Student: Which surface does this nanobody cover on its target, the IS21-like element helper ATPase IstB from Actinomycetes?

Target: SGARFPAVKTLEDFNFDHLPGLRRDVIAHLATSTWIAKSDNVILLGPPGVGKTHLAIALGIKAAHNAYPVLFDTATGRATRLTEAHTTGRLVSELKRLRRYRLIIIDEIGYLPFDSDTANLFFQLIASRYEQGSILITSNMPFGRWGEVFADDVVAAALIDRLVHHAEVITIDGDSYRTKTRRQLVNADQ

Starting nanobody: QVQLQESGGGLVQAGGSLRLSCAASGRSISDFSMGWFRKAPGKEREFVAAINRRDGKIYYADSVKGRFAFSRDNAKNTVYLQMNSLKPEDTAVYYCVAVERRKDSDGDEYYEQYWGQGTQVTVSS

Predicted starting complex, target first:
């Protein structure tokens, strides 16, 4: 497909045996791509090796089959492209070009920390897509540690708040998982 | 749990200066990483400056470095944003924010944010 996936990894290839209910309760819903039509986001959290990248690619393939334009990037690859656009005065046009993709997948947030300039570029990307297009993120860092990735807790908190405003967050922890919505993540319940 | 009230905005000519204040009540500002954001019409909210709670390091957006200075006064429970050499593109509503790490009932860490109501800064050419 035009999405440039690093491998063909499908939902049929994913081993759900250690994660009871994940396919029925979460993945079946996401595979419909209804969340992309609404410009919702999905965030997959958990330690390395639990299948986050496989699930991200598989959901991207389903989205492409449902006729949505999809782009796959690693976090470091996207950071490099944003930095190049910024230093050459093309950031606004690059963010506009990226609007053609109804889904952008950013894999491995937290693998390497970003400097403050790069963190600000990611914030601009996230903000530019707010209610305009979907982002799927994978990360091995819990949200409370994203200040270590994005230089500062204030910047990280604002970025996360924008990401999760309309989002489903799936945390895989060994042989279990949990899902949370914005309301649960910002403790809006009294 | 913390209430934030910004003040000090207004109309100023290009090249001028303003000092914004953000007074906190309910809890000490020393419990938070504090920051400033701004929102101009037709633009997304944009980071301006922040101070890290743990080490006191101050971060600025590239667009304001050298012109804006963030400070805090723990005794007055207030943070400030000194804005010098103001430009028309600095025109925006400026918001103060306080950020703390929390744990939910599952032990997952997240950020709690407390926002002020904002203060308008208008820079005429």
């Amino acid at each position: 497909s035009g999405a440039r996936f690093p491998a063909v990894k499908t939902l049929e290839d994913f081993n759900f045996d250690h994660l009871p209910g994940l396919r029925r309760d979460v993945i079946a819903h996401l595979a419909t791509s209804t969340w992309i039509a609404k410009s919702d986001n999905v965030i997959l959290l958990g330690p390395p090796g639990v299948g986050k990248t496989h699930l991200a690619i598989a959901l991207g393939i389903k989205a492409a089959h449902n006729a949505y334009p999809v782009l796959f990037d690693t976090a470091t690859g996207r950071a490099t492209r944003l930095t190049e656009a910024h230093t050459t005065g093309r950031l606004v046009s690059e963010l506009k070009r990226l609007r053609r993709y109804r889904l952008i997948i950013i894999d491995e947030i937290g693998y390497l920390p970003f400097d403050s300039d790069t963190a600000n570029l990611f914030f601009q990307l996230i903000a530019s897509r707010y209610e305009q297009g979907s982002i799927l993120i994978t990360s091995n860092m819990p949200f409370g540690r994203w200040g270590e990735v994005f230089a500062d807790d204030v910047v990280a908190a604002a970025l996360i708040d924008r990401l999760v405003h309309h989002a489903e967050v799936i945390t895989i922890d060994g042989d279990s998982y949990r899902t949370k919505t914005r309301r649960q993540l910002v403790n809006a319940d009294q | 749990q913390v209430q934030l009230q910004e003040s000090g905005g207004g109309l100023v000519q290009a090249g001028g200066s303003l000092r914004l204040s953000c007074a906190a009540s309910g809890r000490s500002i020393s419990d938070f990483s504090m920051g400033w954001f701004r929102k101009a019409p037709g633009k997304e909210r944009e980071f301006v400056a922040a101070i890290n709670r743990r080490d006191g390091k101050i971060y600025y957006a590239d667009s304001v470095k050298g012109r804006f200075a963030f400070s805090r006064d723990n005794a007055k429970n207030t943070v400030y944003l000194q804005m010098n050499s103001l430009k028309p593109e600095d025109t925006a509503v400026y918001y103060c924010v306080a950020v703390e790490r929390r744990k939910d009932s599952d032990g997952d860490e997240y950020y709690e944010q407390y926002w002020g109501q904002g203060t308008q800064v208008t820079v005429s050419s």

Tutor: A largely helical patch, with a hydrophobic centre around the target's Val154, Ala157 and Ile160 and charged residues nearby. The binder covers it mainly with CDR3 and framework residues, numbered sequentially here. All structures and binding effects are computed, not measured.

Student: What does E112Y do in CDR3?

Tutor: The modelled interface improves. Glu112 only grazes the target's Val186, whereas Tyr112 rests against Asn187, probably because a ring offers this loop more surface. The mutant becomes the baseline.

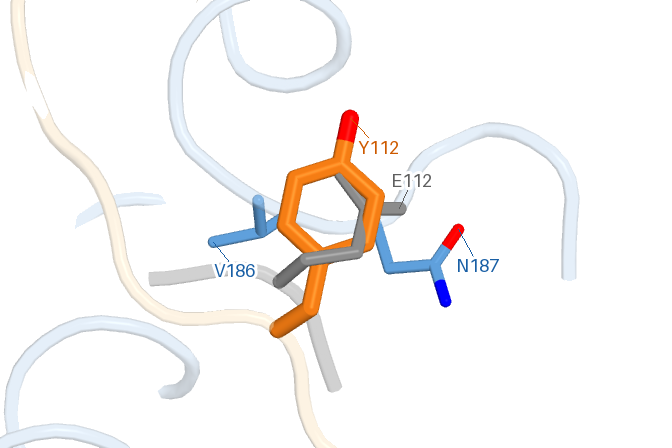
E112Y beside Val186 and Asn187, with the old side chain gray, the new one orange and target residues blue. Here and below, any dashes link polar atoms that lie close in one sampled model; the description keeps to bonds found in a majority of the models.

Student: And R53K in CDR2 with D104N in CDR3?

Tutor: Together they improve the modelled interface, and both are kept. Position 53 makes no lasting contact either way. Asn104 gives up a salt bridge to the target's Lys180, and the binder's Arg101 loses one to Asp153, but Tyr110 gains packing on the target's Ile160 and Val186. CDR3 may settle better, though neither mutation can be credited alone.

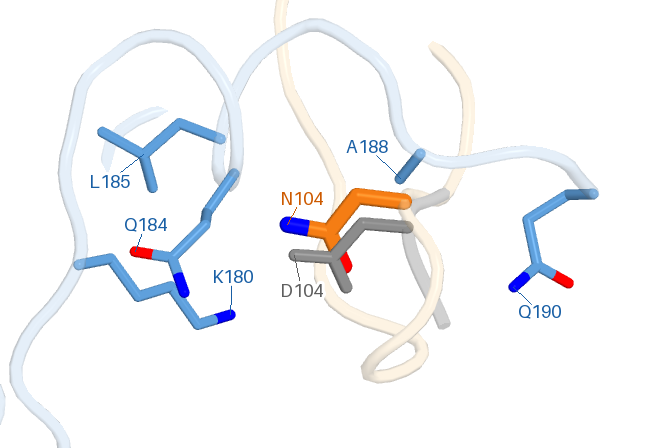
D104N near the target's Lys180, Leu185 and Ala188.

Student: What about S105D and Y110F, both in CDR3?

Tutor: The modelled interface holds about level, so the baseline stays. Asp105 adds a backbone hydrogen bond to the target's Asn187. Phe110 covers the target's Phe143, Ile160, Leu185 and Val186 just as tyrosine does, suggesting the hydroxyl is dispensable.

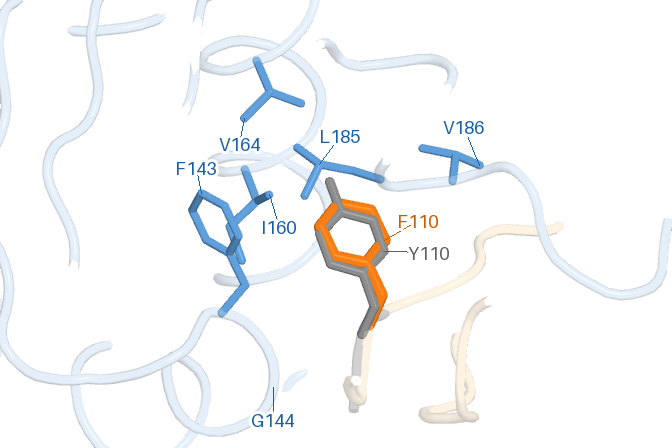
Y110F among the target's Phe143, Ile160, Leu185 and Val186.

Student: How does Y110W fare alone?

Tutor: It leaves the modelled interface essentially unchanged and is not adopted. The larger ring also reaches the target's Val164, but this hydrophobic patch seems to accept all three aromatics similarly.

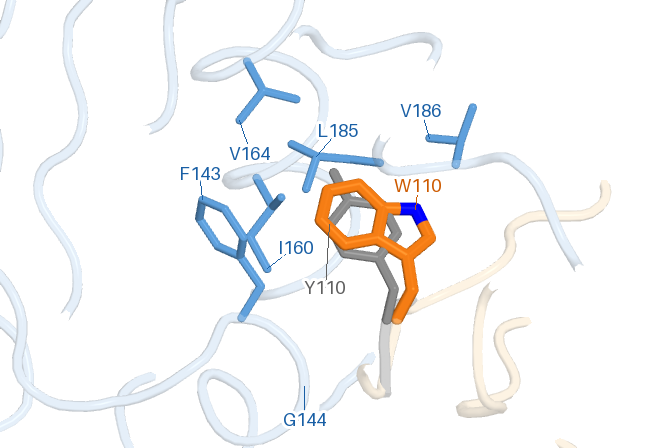
Y110W with the target's Phe143, Ile160, Val164 and Val186.

Student: Suppose we combine G35F in CDR1, A50L and Y59F in CDR2, and S105G.

Tutor: The modelled interface deteriorates sharply, and the mutant cannot be placed reliably. In the baseline, Gly35 and Ala50 sit by the target's Val154, Tyr59 lies against Ser116 and Asp152, and Ser105 brushes the target's tail. Crowding at Val154 is plausible, but no mutation is isolated.

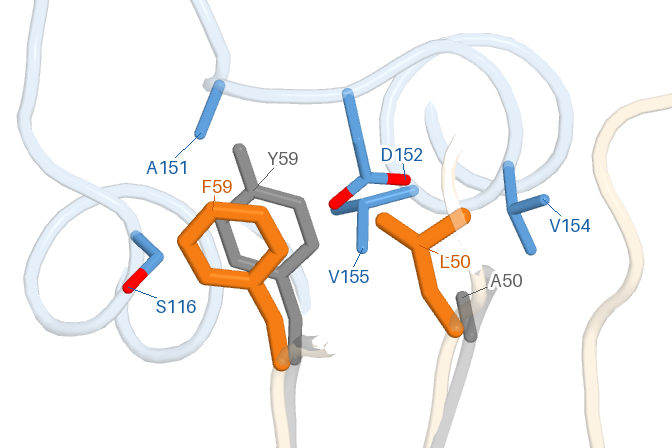
Y59F and A50L overlaid on the baseline pose, near the target's Asp152 and Val154.

Student: What happens with Y59K plus R101K, E109D and Y110W in CDR3?

Tutor: This combination improves the modelled interface and becomes the baseline. Lys59 trades tyrosine's packing for a hydrogen bond to the target's Ala151 backbone. Lys101 keeps a hydrogen bond to the target's Gly144, Asp109 loses one, and Trp110 again reaches Val164. Elsewhere, the binder's Glu46 meets Gln124 and its Gln113 bonds to Asp161. Since Y110W alone is neutral, the gain presumably needs at least one of the others.

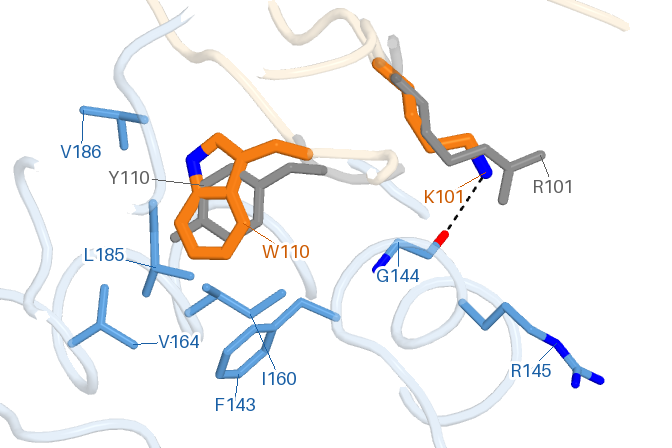
Y110W and R101K near the target's Phe143, Gly144, Ile160 and Val164.

Student: And G35D with Y112F?

Tutor: A large deterioration of the modelled interface follows, with no dependable pose. Asp35 would put a charge beside the target's hydrophobic Val154, while Phe112 lacks the hydroxyl of a tyrosine that hydrogen-bonds to the Val186 backbone. Either could matter, although both mutants replacing Gly35 lose their pose.

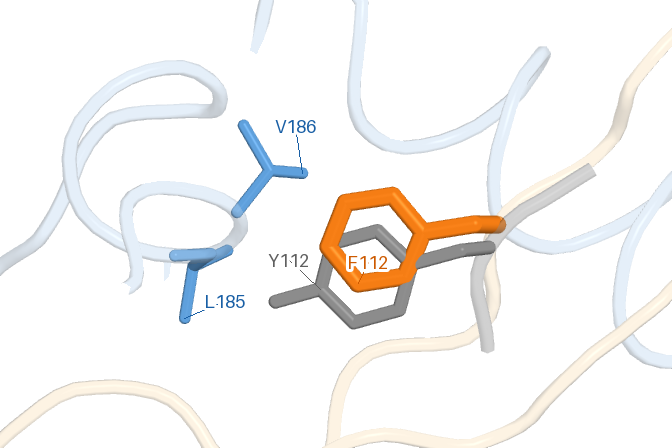
Y112F overlaid on the baseline pose, beside the target's Leu185 and Val186.

Student: What does V99Y do in CDR3?

Tutor: The modelled interface deteriorates severely, leaving no trustworthy placement. Val99 nestles against the target's Asp153, Val154 and Ala157, where tyrosine is probably too bulky.

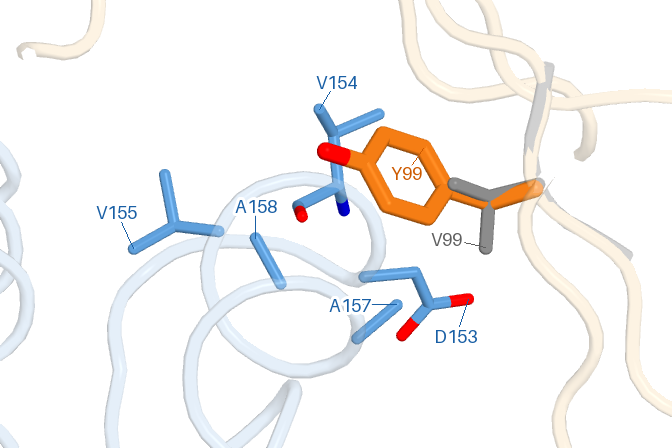
V99Y overlaid on the baseline pose, by the target's Asp153, Val154 and Ala157.

Student: How about K59D with V99F?

Tutor: Here the modelled interface deteriorates greatly. Asp59 loses the bond to the target's Ala151 and brings a like charge close to Asp152. Phe99 keeps valine's partners, but the binder's Gln113 loses its bonds to Ala158 and Asp161, finding the Ala157 backbone instead. Repulsion and bulk may both contribute.

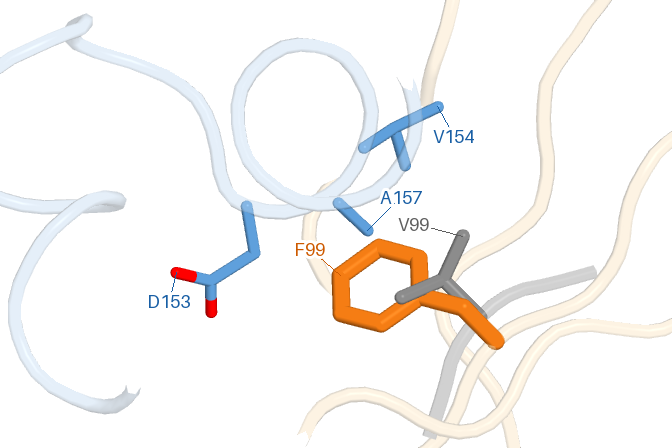
V99F against the target's Asp153, Val154 and Ala157.

Student: What comes of K59Y with D108I, D109E and Y112E in CDR3?

Tutor: They make the modelled interface deteriorate. Tyr59 swaps the bond to the target's Ala151 for packing on Asp152, and Glu112 loses tyrosine's hold on Val186. Positions 108 and 109 make little contact before or after. The result fits the earlier gain from Tyr112, without isolating it.

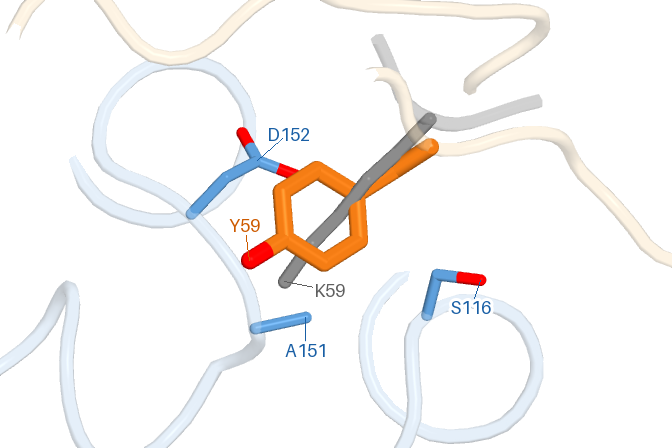
K59Y near the target's Ser116, Ala151 and Asp152.

Student: And S33G in CDR1 with N104M?

Tutor: The modelled interface deteriorates with this pair. Position 33 makes only glancing contact either way. In this baseline Asn104 hydrogen-bonds to the target's Leu185 backbone, which methionine's side chain cannot do. The binder's Trp110 and Tyr112 also lose contacts with Val186, so CDR3's grip there may loosen, despite new bonds to Lys180 and Gly144.

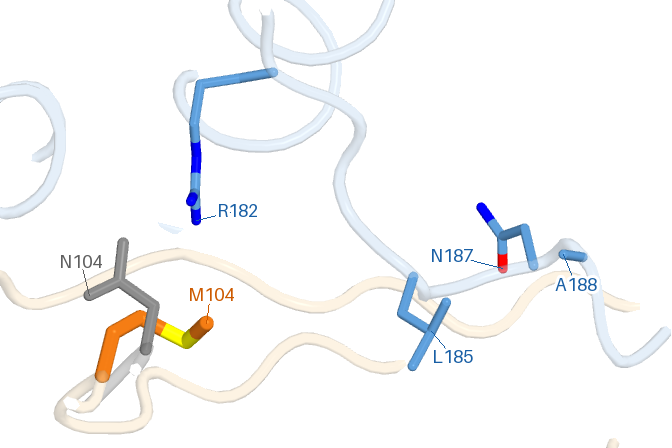
N104M near the target's Leu185, Asn187 and Ala188.

Student: What about D109R and Q113R?

Tutor: The modelled interface deteriorates markedly. Arg109, like aspartate, hardly meets the target's Gly144. Arg113 replaces glutamine's hydrogen bonds to the target's Ala158 and Asp161 with a backbone contact at Ala157 and a salt bridge to Asp161. That looks reasonable, so the contacts don't explain the loss.

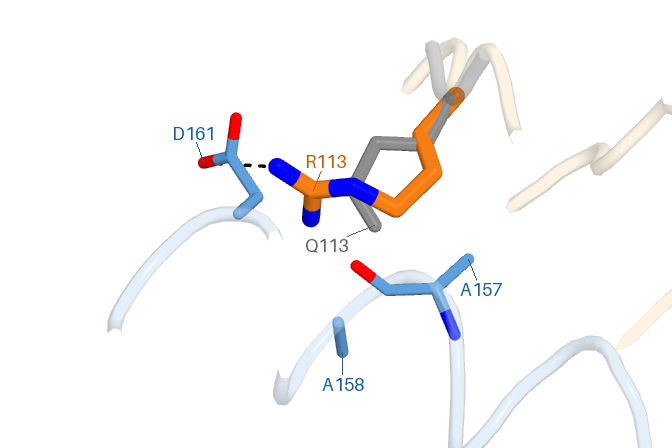
Q113R beside the target's Ala157, Ala158 and Asp161.

Student: How does Y111N fare in CDR3?

Tutor: It causes the modelled interface to deteriorate. Tyr111 hydrogen-bonds to the target's Asp153 and the backbones of Gly144 and Gly147, while packing on Ala156, Ala157 and Ile160. Asparagine only leans on Asp153 and Ala157, apparently too short to span the site. A new salt bridge from the binder's Lys101 to Asp153 doesn't compensate.

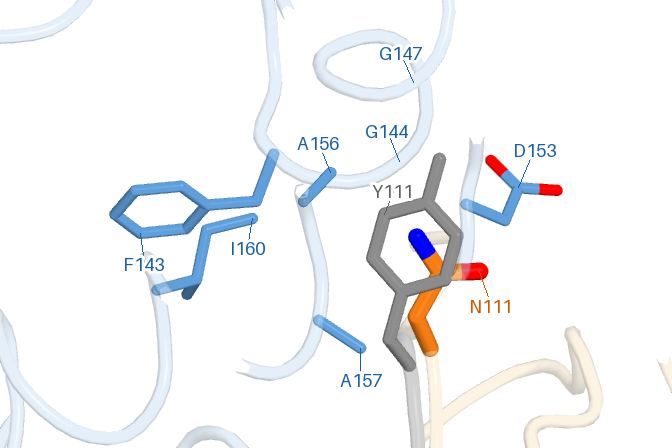
Y111N among the target's Gly144, Gly147, Asp153, Ala157 and Ile160.

Student: And K59R?

Tutor: There is no appreciable change in the modelled interface, so lysine stays. Arginine makes the same bond to the target's Ala151 backbone, suggesting either long, positive donor serves.

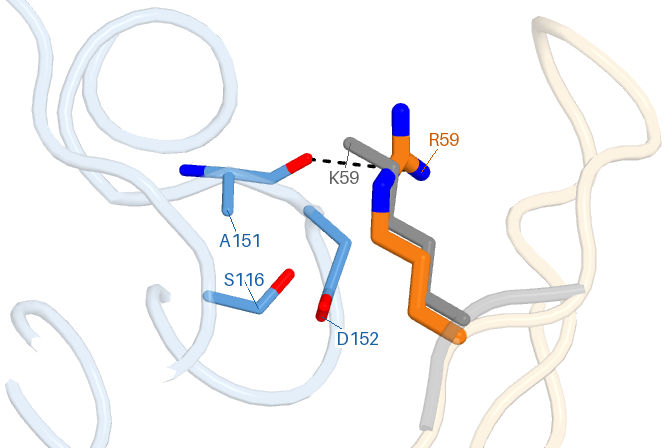
K59R near the target's Ser116, Ala151 and Asp152.

Student: What does D106H do in CDR3?

Tutor: The modelled interface stays much the same, and aspartate is retained. Histidine packs on the target's Lys180 instead of forming a salt bridge, so that charge pairing seems optional.

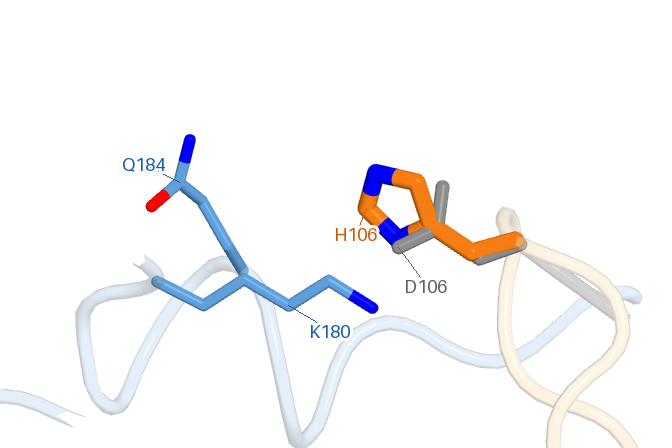
D106H beside the target's Lys180 and Gln184.

Student: Which design comes out best?

Tutor: The one carrying R53K, Y59K, R101K, D104N, E109D, Y110W and E112Y. Its predicted interface is confident and far better than the starting one.

Final nanobody: QVQLQESGGGLVQAGGSLRLSCAASGRSISDFSMGWFRKAPGKEREFVAAINKRDGKIKYADSVKGRFAFSRDNAKNTVYLQMNSLKPEDTAVYYCVAVEKRKNSDGDDWYYQYWGQGTQVTVSS

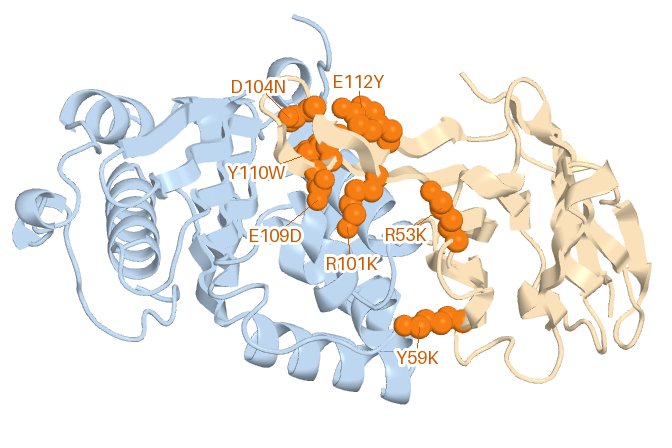
The final complex, with the target pale blue, the binder pale orange and side chains that differ from the start as orange spheres.

Student: So what does this target want from a binder?

Tutor: The predictions favor an aromatic CDR3: any of the three tested rings at 110 against the target's Phe143 and Ile160, Tyr111 spanning Gly144 to Asp153, and Tyr112 on Val186. They favor compact Val99 against the target's Val154, which the binder's framework Phe37 also covers. Lysine or arginine at 59 suits the target's Ala151 backbone, and Asn104 and Gln113 supply neutral hydrogen bonds, though the evidence for these comes largely from combined mutations.

The predictions argue against bulk at 99 and against shortening Tyr111. More tentatively, avoid replacing Gly35 or putting an acid at 59, beside the target's Asp152. An added salt bridge is no guarantee of better predicted binding.